# Shaping a minibinder against RecG

The binder covers a patch of β-strands and adjoining loops on the ATP-dependent DNA helicase RecG from Actinomycetota, where hydrophobic side chains lie among several arginines. The target sequence may represent a single domain.

Target: MTATDAVTTRKAWTPIGQVKTRAVETTGGRISYIEVSPHDAPARLTMRVVDPSGAIDCIFLGRRLIAGLEPGATVGVEGRVAPGDDVQVMFNPRYELRLA

Starting binder, 73 residues: LKAYEFNGHFIIEDGDEQVILEIIKDGKPYLYIITPNGRIREDEKYFERLSPEVKEVLKEYLEKNGLKYLLEQ

Backbone model:
Amino acid sequence: MTATDAVTTRKAWTPIGQVKTRAVETTGGRISYIEVSPHDAPARLTMRVVDPSGAIDCIFLGRRLIAGLEPGATVGVEGRVAPGDDVQVMFNPRYELRLA
Amino acid sequence: LKAYEFNGHFIIEDGDEQVILEIIKDGKPYLYIITPNGRIREDEKYFERLSPEVKEVLKEYLEKNGLKYLLEQ
């Protein structure tokens, strides 16, 4: 948990550094960057979500644009955590933007 | 139909069907189907319902990599 209830919306997030592979986790943080696949590759949007404990890459297959997902935004995500080449990943997470 | 490797995974996409083979050097590979809304489907019946083309691509990849046993679980 990176923030107190007084500062954030109430959904509890597992710290990114504590999520477990091959488990469904609810986590979140700030979007550090967005990477979109080139037009000649399969459509894919990757957002890196960070908190003080680590980073996770959230990958949306078949999409290149999702409204509101931009660097600096705070997002909660839920999905199956999988290992990745750099950091853990989550394919097609359910997400919720936080406007605070 | 698109089939490719990305970030340690082999991915097959055909319309709304997305199949992911998790390729992990330090552990056992793991095979699952994911929907665009993120639901995970691992039961044998879901793999049997995949389109013939997707099944053929998946089987070919698994055979080439010695992983055909994943379909027998």
């Amino acid at each position: 948990m990176t923030a107190t209830d007084a500062v954030t919306t109430r959904k509890a997030w597992t710290p990114i550094g504590q999520v477990k592979t091959r488990a469904v986790e609810t986590t979140g943080g700030r979007i550090s960057y967005i990477e979109v696949s080139p037009h000649d590759a399969p459509a894919r949007l990757t957002m890196r979500v960070v908190d003080p404990s680590g980073a996770i890459d959230c990958i949306f297959l078949g999409r290149r644009l999702i409204a509101g997902l931009e660097p600096g935004a705070t997002v909660g995500v839920e999905g199956r955590v999988a290992p990745g080449d750099d950091v853990q990943v989550m394919f097609n997470p359910r997400y919720e933007l936080r406007l605070a | 139909l698109k089939a490719y490797e990305f970030n340690g995974h082999f991915i097959i996409e055909d319309g709304d069907e997305q199949v992911i083979l998790e390729i992990i050097k330090d552990g056992k590979p793991y095979l699952y189907i994911i929907t665009p809304n993120g639901r995970i489907r691992e039961d044998e019946k879901y793999f049997e319902r995949l389109s013939p083309e997707v099944k053929e691509v998946l089987k070919e990849y698994l055979e080439k990599n010695g992983l055909k046993y994943l379909l027998e679980q």

All structures and binding changes here come from computational prediction, not from experiments. Each variant edits the incumbent, the best design so far, and its edits carry forward only if it takes that place.

## Variant 1

Q: What do I24H in strand 3 and P36K in a loop do?

A: They bring a predicted gain and enter the incumbent. Binder H24 rests against target P83, as isoleucine did. Proline only grazed target N92, while lysine also brushes L61 and R63. Binder H9 gains a hydrogen bond to the target's P83 backbone. Neither edit can be credited alone.

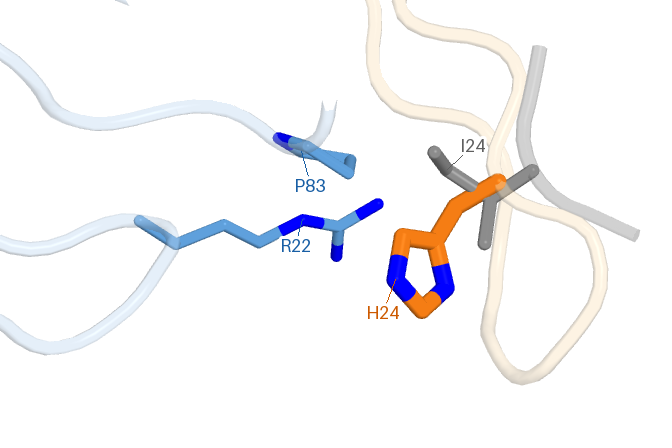
I24H near target R22 and P83, with the old side chain gray, the new one orange and target residues blue. Here and below, any dashes link polar atoms that lie close in one sampled model; the description keeps to bonds found in a majority of the models.

## Variant 2

Q: How do K28E and K36R fare?

A: The score is essentially unchanged. Binder position 28 hydrogen-bonds to target R22 through its backbone, which may explain why charge reversal is tolerated. Binder R36 brings positive charge near target R63, without evident net cost.

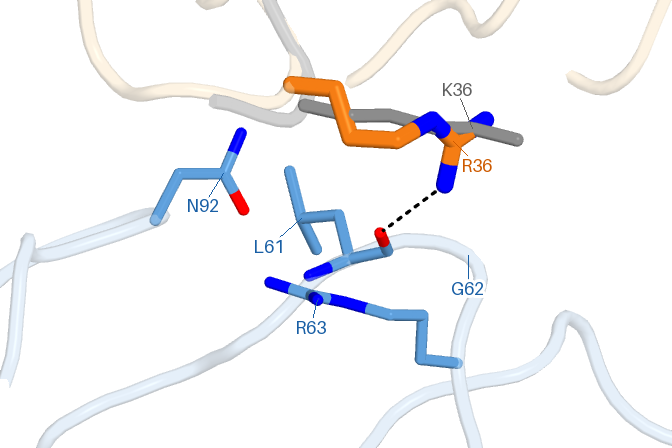
K36R beside target L61, R63 and N92.

## Variant 3

Q: What follows from N7I in a loop and I20F in strand 3?

A: A large predicted loss follows. In the incumbent, N7 hydrogen-bonds to the target's D85 backbone and I20 lies against target F91. Isoleucine cannot make that side-chain bond, and phenylalanine may crowd the site, but the variant cannot be placed reliably enough to tell.

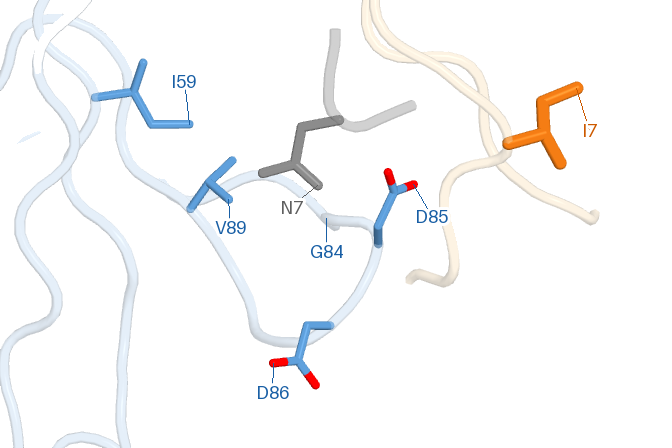
N7I laid onto the incumbent's pose, near target G84 and D85.

## Variant 4

Q: How does Y4A with E22N compare?

A: It underperforms in silico. Binder A4 still meets target P42, but the shorter, neutral N22 gives up glutamate's salt bridges to target R22 and R80. Lost charge pairing is a plausible cause, though contacts elsewhere also rearrange.

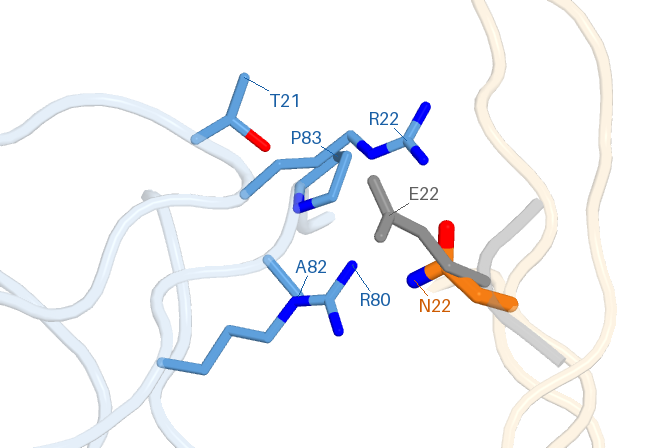
E22N with target R22, R80, A82 and P83.

## Variant 5

Q: What does F6Y do in strand 1?

A: It roughly ties with the incumbent. The ring stays against target R44 and I59, and its new hydroxyl hydrogen-bonds to target T46. That bond may only repay the cost of taking the hydroxyl out of water.

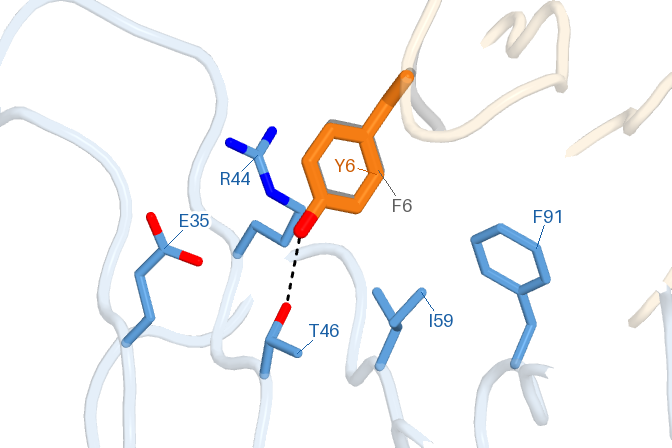
F6Y among target R44, T46 and I59.

## Variant 6

Q: What happens with H9Y and K28Y?

A: The modelled interaction gets much weaker. Binder Y9 retains histidine's contacts with target P83 and F91 and adds A82, while position 28 loses its backbone bond to target R22. Binder N7 loses its bond to target D85, and binder I11 leaves target F91, suggesting that the added bulk disturbs the fit.

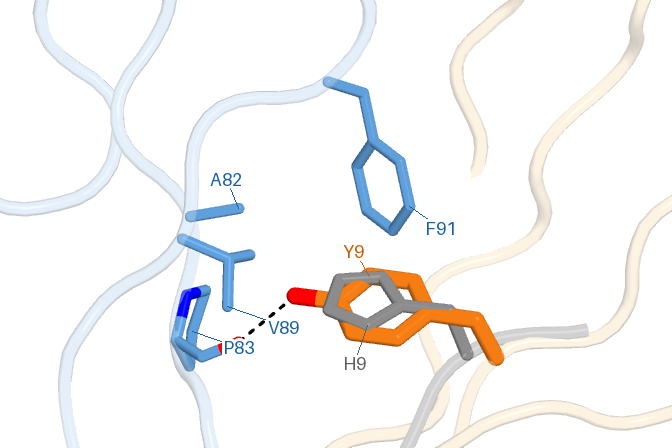
H9Y beside target A82, P83 and F91.

## Variant 7

Q: Where do Y4R and T35Q lead?

A: The variant is far inferior by the score. Binder Y4 had leaned on target P42, and the binder's T35 backbone had bonded to target N92. With no dependable pose, the cause is unclear, although arginine may be unwelcome near target R44.

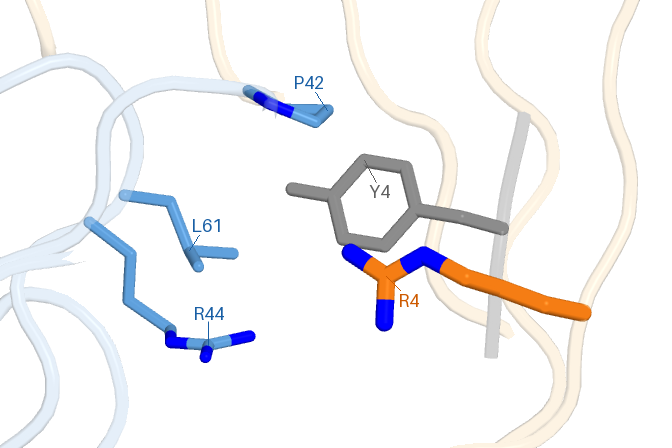
Y4R with target P42, R44 and L61.

## Variant 8

Q: What is the effect of I34Y in strand 4?

A: Predicted binding stays level. Isoleucine sat against target F91 and N92, whereas tyrosine only skims them and R80. The larger side chain brings no closer packing.

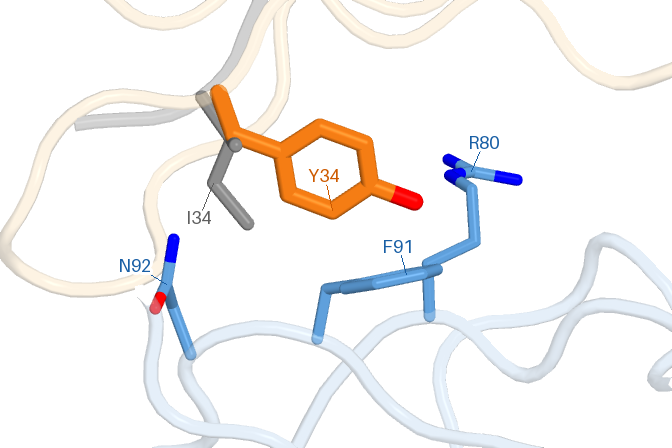
I34Y near target R80, F91 and N92.

## Variant 9

Q: How does P29D, in the same strand, perform?

A: It about matches the incumbent in silico. Proline hardly reached target R22, and aspartate finds no lasting partner. Hydrogen bonds from binder H9 and K28 disappear, so these seem dispensable here.

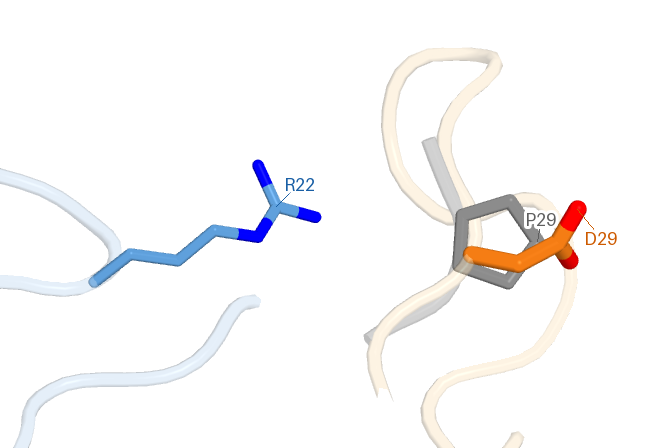
P29D near target R22.

## Variant 10

Q: What comes of Y30W and Y32V?

A: There is no clear predicted gain or loss. Binder W30 keeps tyrosine's contact with target R22 but not R80, while the smaller binder V32 still reaches target R80. This stretch of strand 4 appears tolerant of size changes.

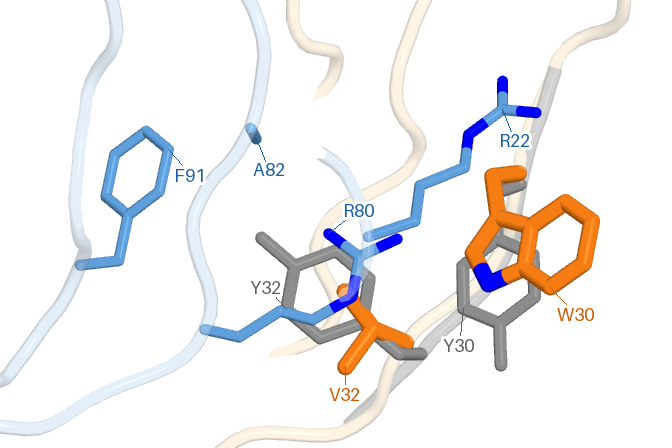
Y30W and Y32V with target R22 and R80.

## Variant 11

Q: What about F6L together with E22N?

A: The modelled interaction gets weaker. Leucine preserves the ring's contacts with target R44 and I59, while binder N22 again forfeits the salt bridges. The repeat points toward glutamate's charge, although E22N is not tested alone.

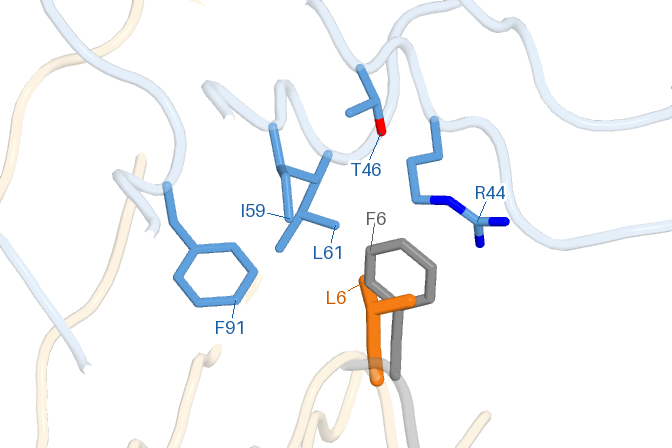
F6L among target R44, I59 and F91.

## Variant 12

Q: How do Y4W and K28Q affect the design?

A: It underperforms badly in silico. The binder shifts, with W4 leaving target P42 to brush L61, and Q28 losing the backbone bond to target R22. The salt bridge from binder E22 to target R22 also breaks. Tryptophan may fit poorly, but either edit could drive the movement.

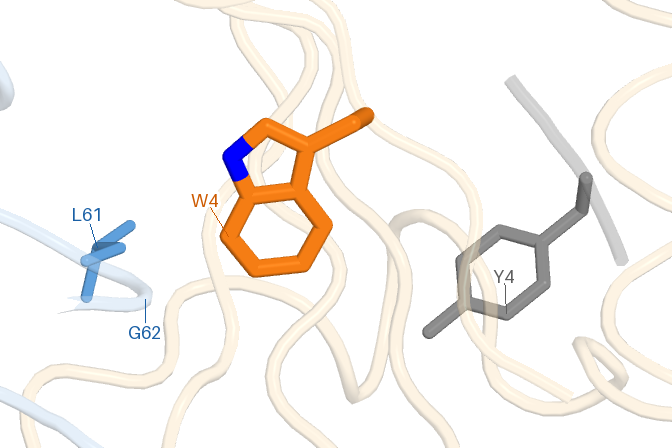
Y4W near target L61 and G62, with the old binder laid onto the new pose.

## Variant 13

Q: What results from Y30F and I34R?

A: The predicted loss is large. Binder Y30 had lain against target R22 and R80, and binder I34 against target F91 and N92, but no trustworthy arrangement now emerges. One possibility is that positive charge suits neither target F91 nor the nearby arginines.

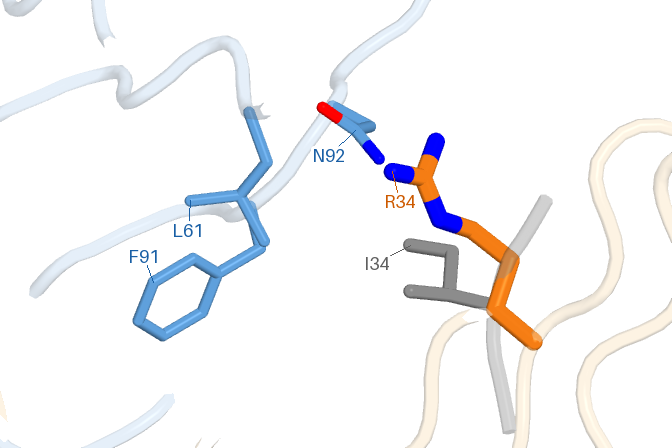
I34R laid onto the incumbent's pose, near target L61, F91 and N92.

## Variant 14

Q: How do P29A and I34V turn out?

A: The variant is superior by the score and becomes the incumbent. Binder A29 drops proline's faint touch on target R22, and valine keeps target N92 but releases F91. Binder H9, E22 and H24 gain packing against target P83, A82 and R22, respectively. Yet target R22 loses its salt bridge and its bond to binder K28, so the contacts do not clearly explain the result.

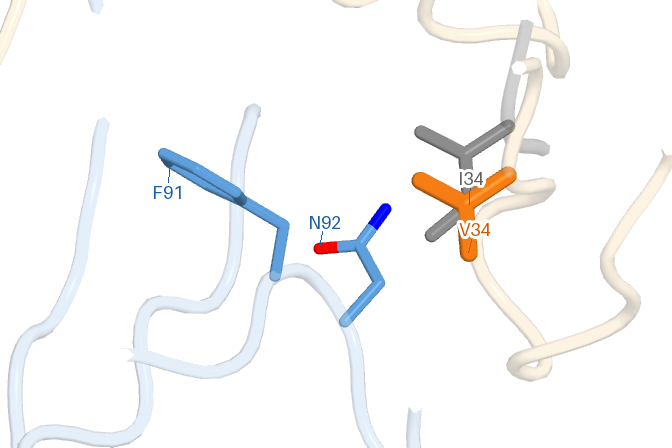
I34V beside target F91 and N92.

## Variant 15

Q: What does Q18A do in strand 3?

A: It outperforms the incumbent in silico and is kept. Glutamine pressed against target L61, which alanine scarcely reaches. Removing a flexible polar group beside a hydrophobic residue may help, though the contacts alone do not show why.

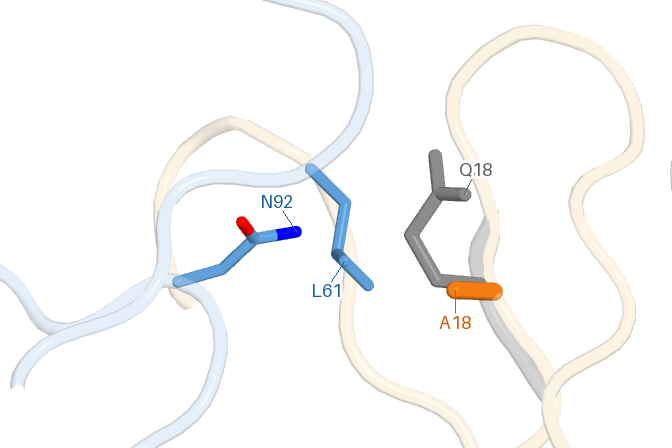
Q18A near target L61 and N92.

## Variant 16

Q: What happens when E22Q joins the loop edit E42Y?

A: The modelled interaction becomes far weaker. Both binder glutamates had formed salt bridges with target R80, and their neutral replacements leave the binder's placement uncertain. Removing this arginine's charge partners is a likely cause, but each edit's share is unknown.

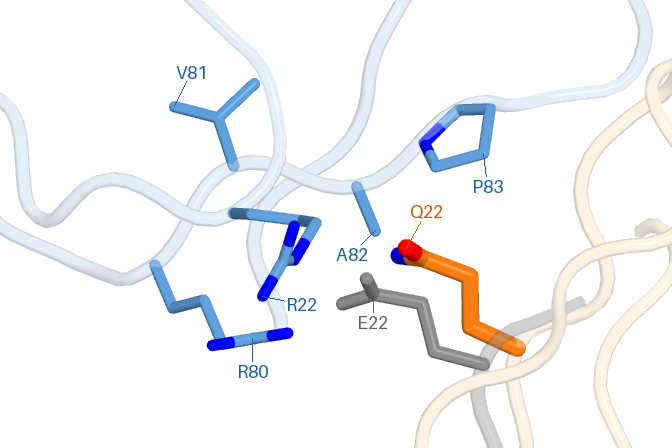
E22Q laid onto the incumbent's pose, near target R22, R80 and P83.

## What the predictions favor

The best design is variant 15, which carries Q18A, I24H, P29A, I34V and P36K. It is far superior to the start by the score, and its interface is predicted with confidence.

Final binder: LKAYEFNGHFIIEDGDEAVILEIHKDGKAYLYIVTKNGRIREDEKYFERLSPEVKEVLKEYLEKNGLKYLLEQ

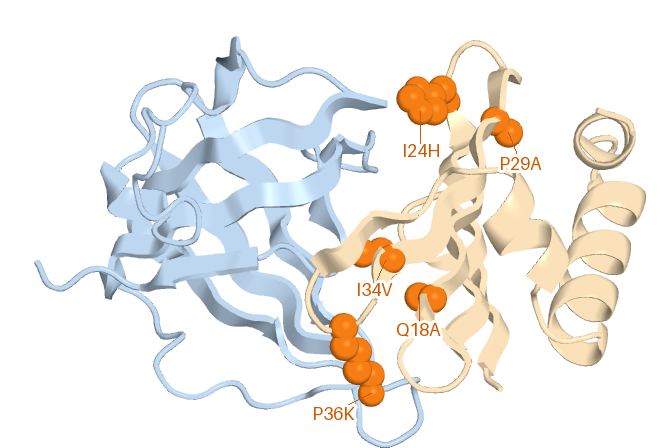
The final complex, with the target pale blue, the binder pale orange and side chains that differ from the start as orange spheres.

The predictions favor a hydrophobic centre, with binder F6, I11 and I20 joining H9 around target F91. They also favor acidic side chains at binder positions 22 and 42, facing target R80.

Around that centre, binder Y4 covers target P42, while binder H24, Y30, Y32 and I40 lie along target R22 or R80. The binder's polar N7 and H9 bond to the target's backbone at D85 and P83. The backbones of binder T35 and K36 bond to target N92 and R63. Small alanine is preferred at binder position 18, and compact valine is accommodated at 34.

Binder edits to avoid, all seen only in pairs, include neutralizing E22, placing arginine at 4 or 34, making N7 hydrophobic, and enlarging residues 4, 9 or 20.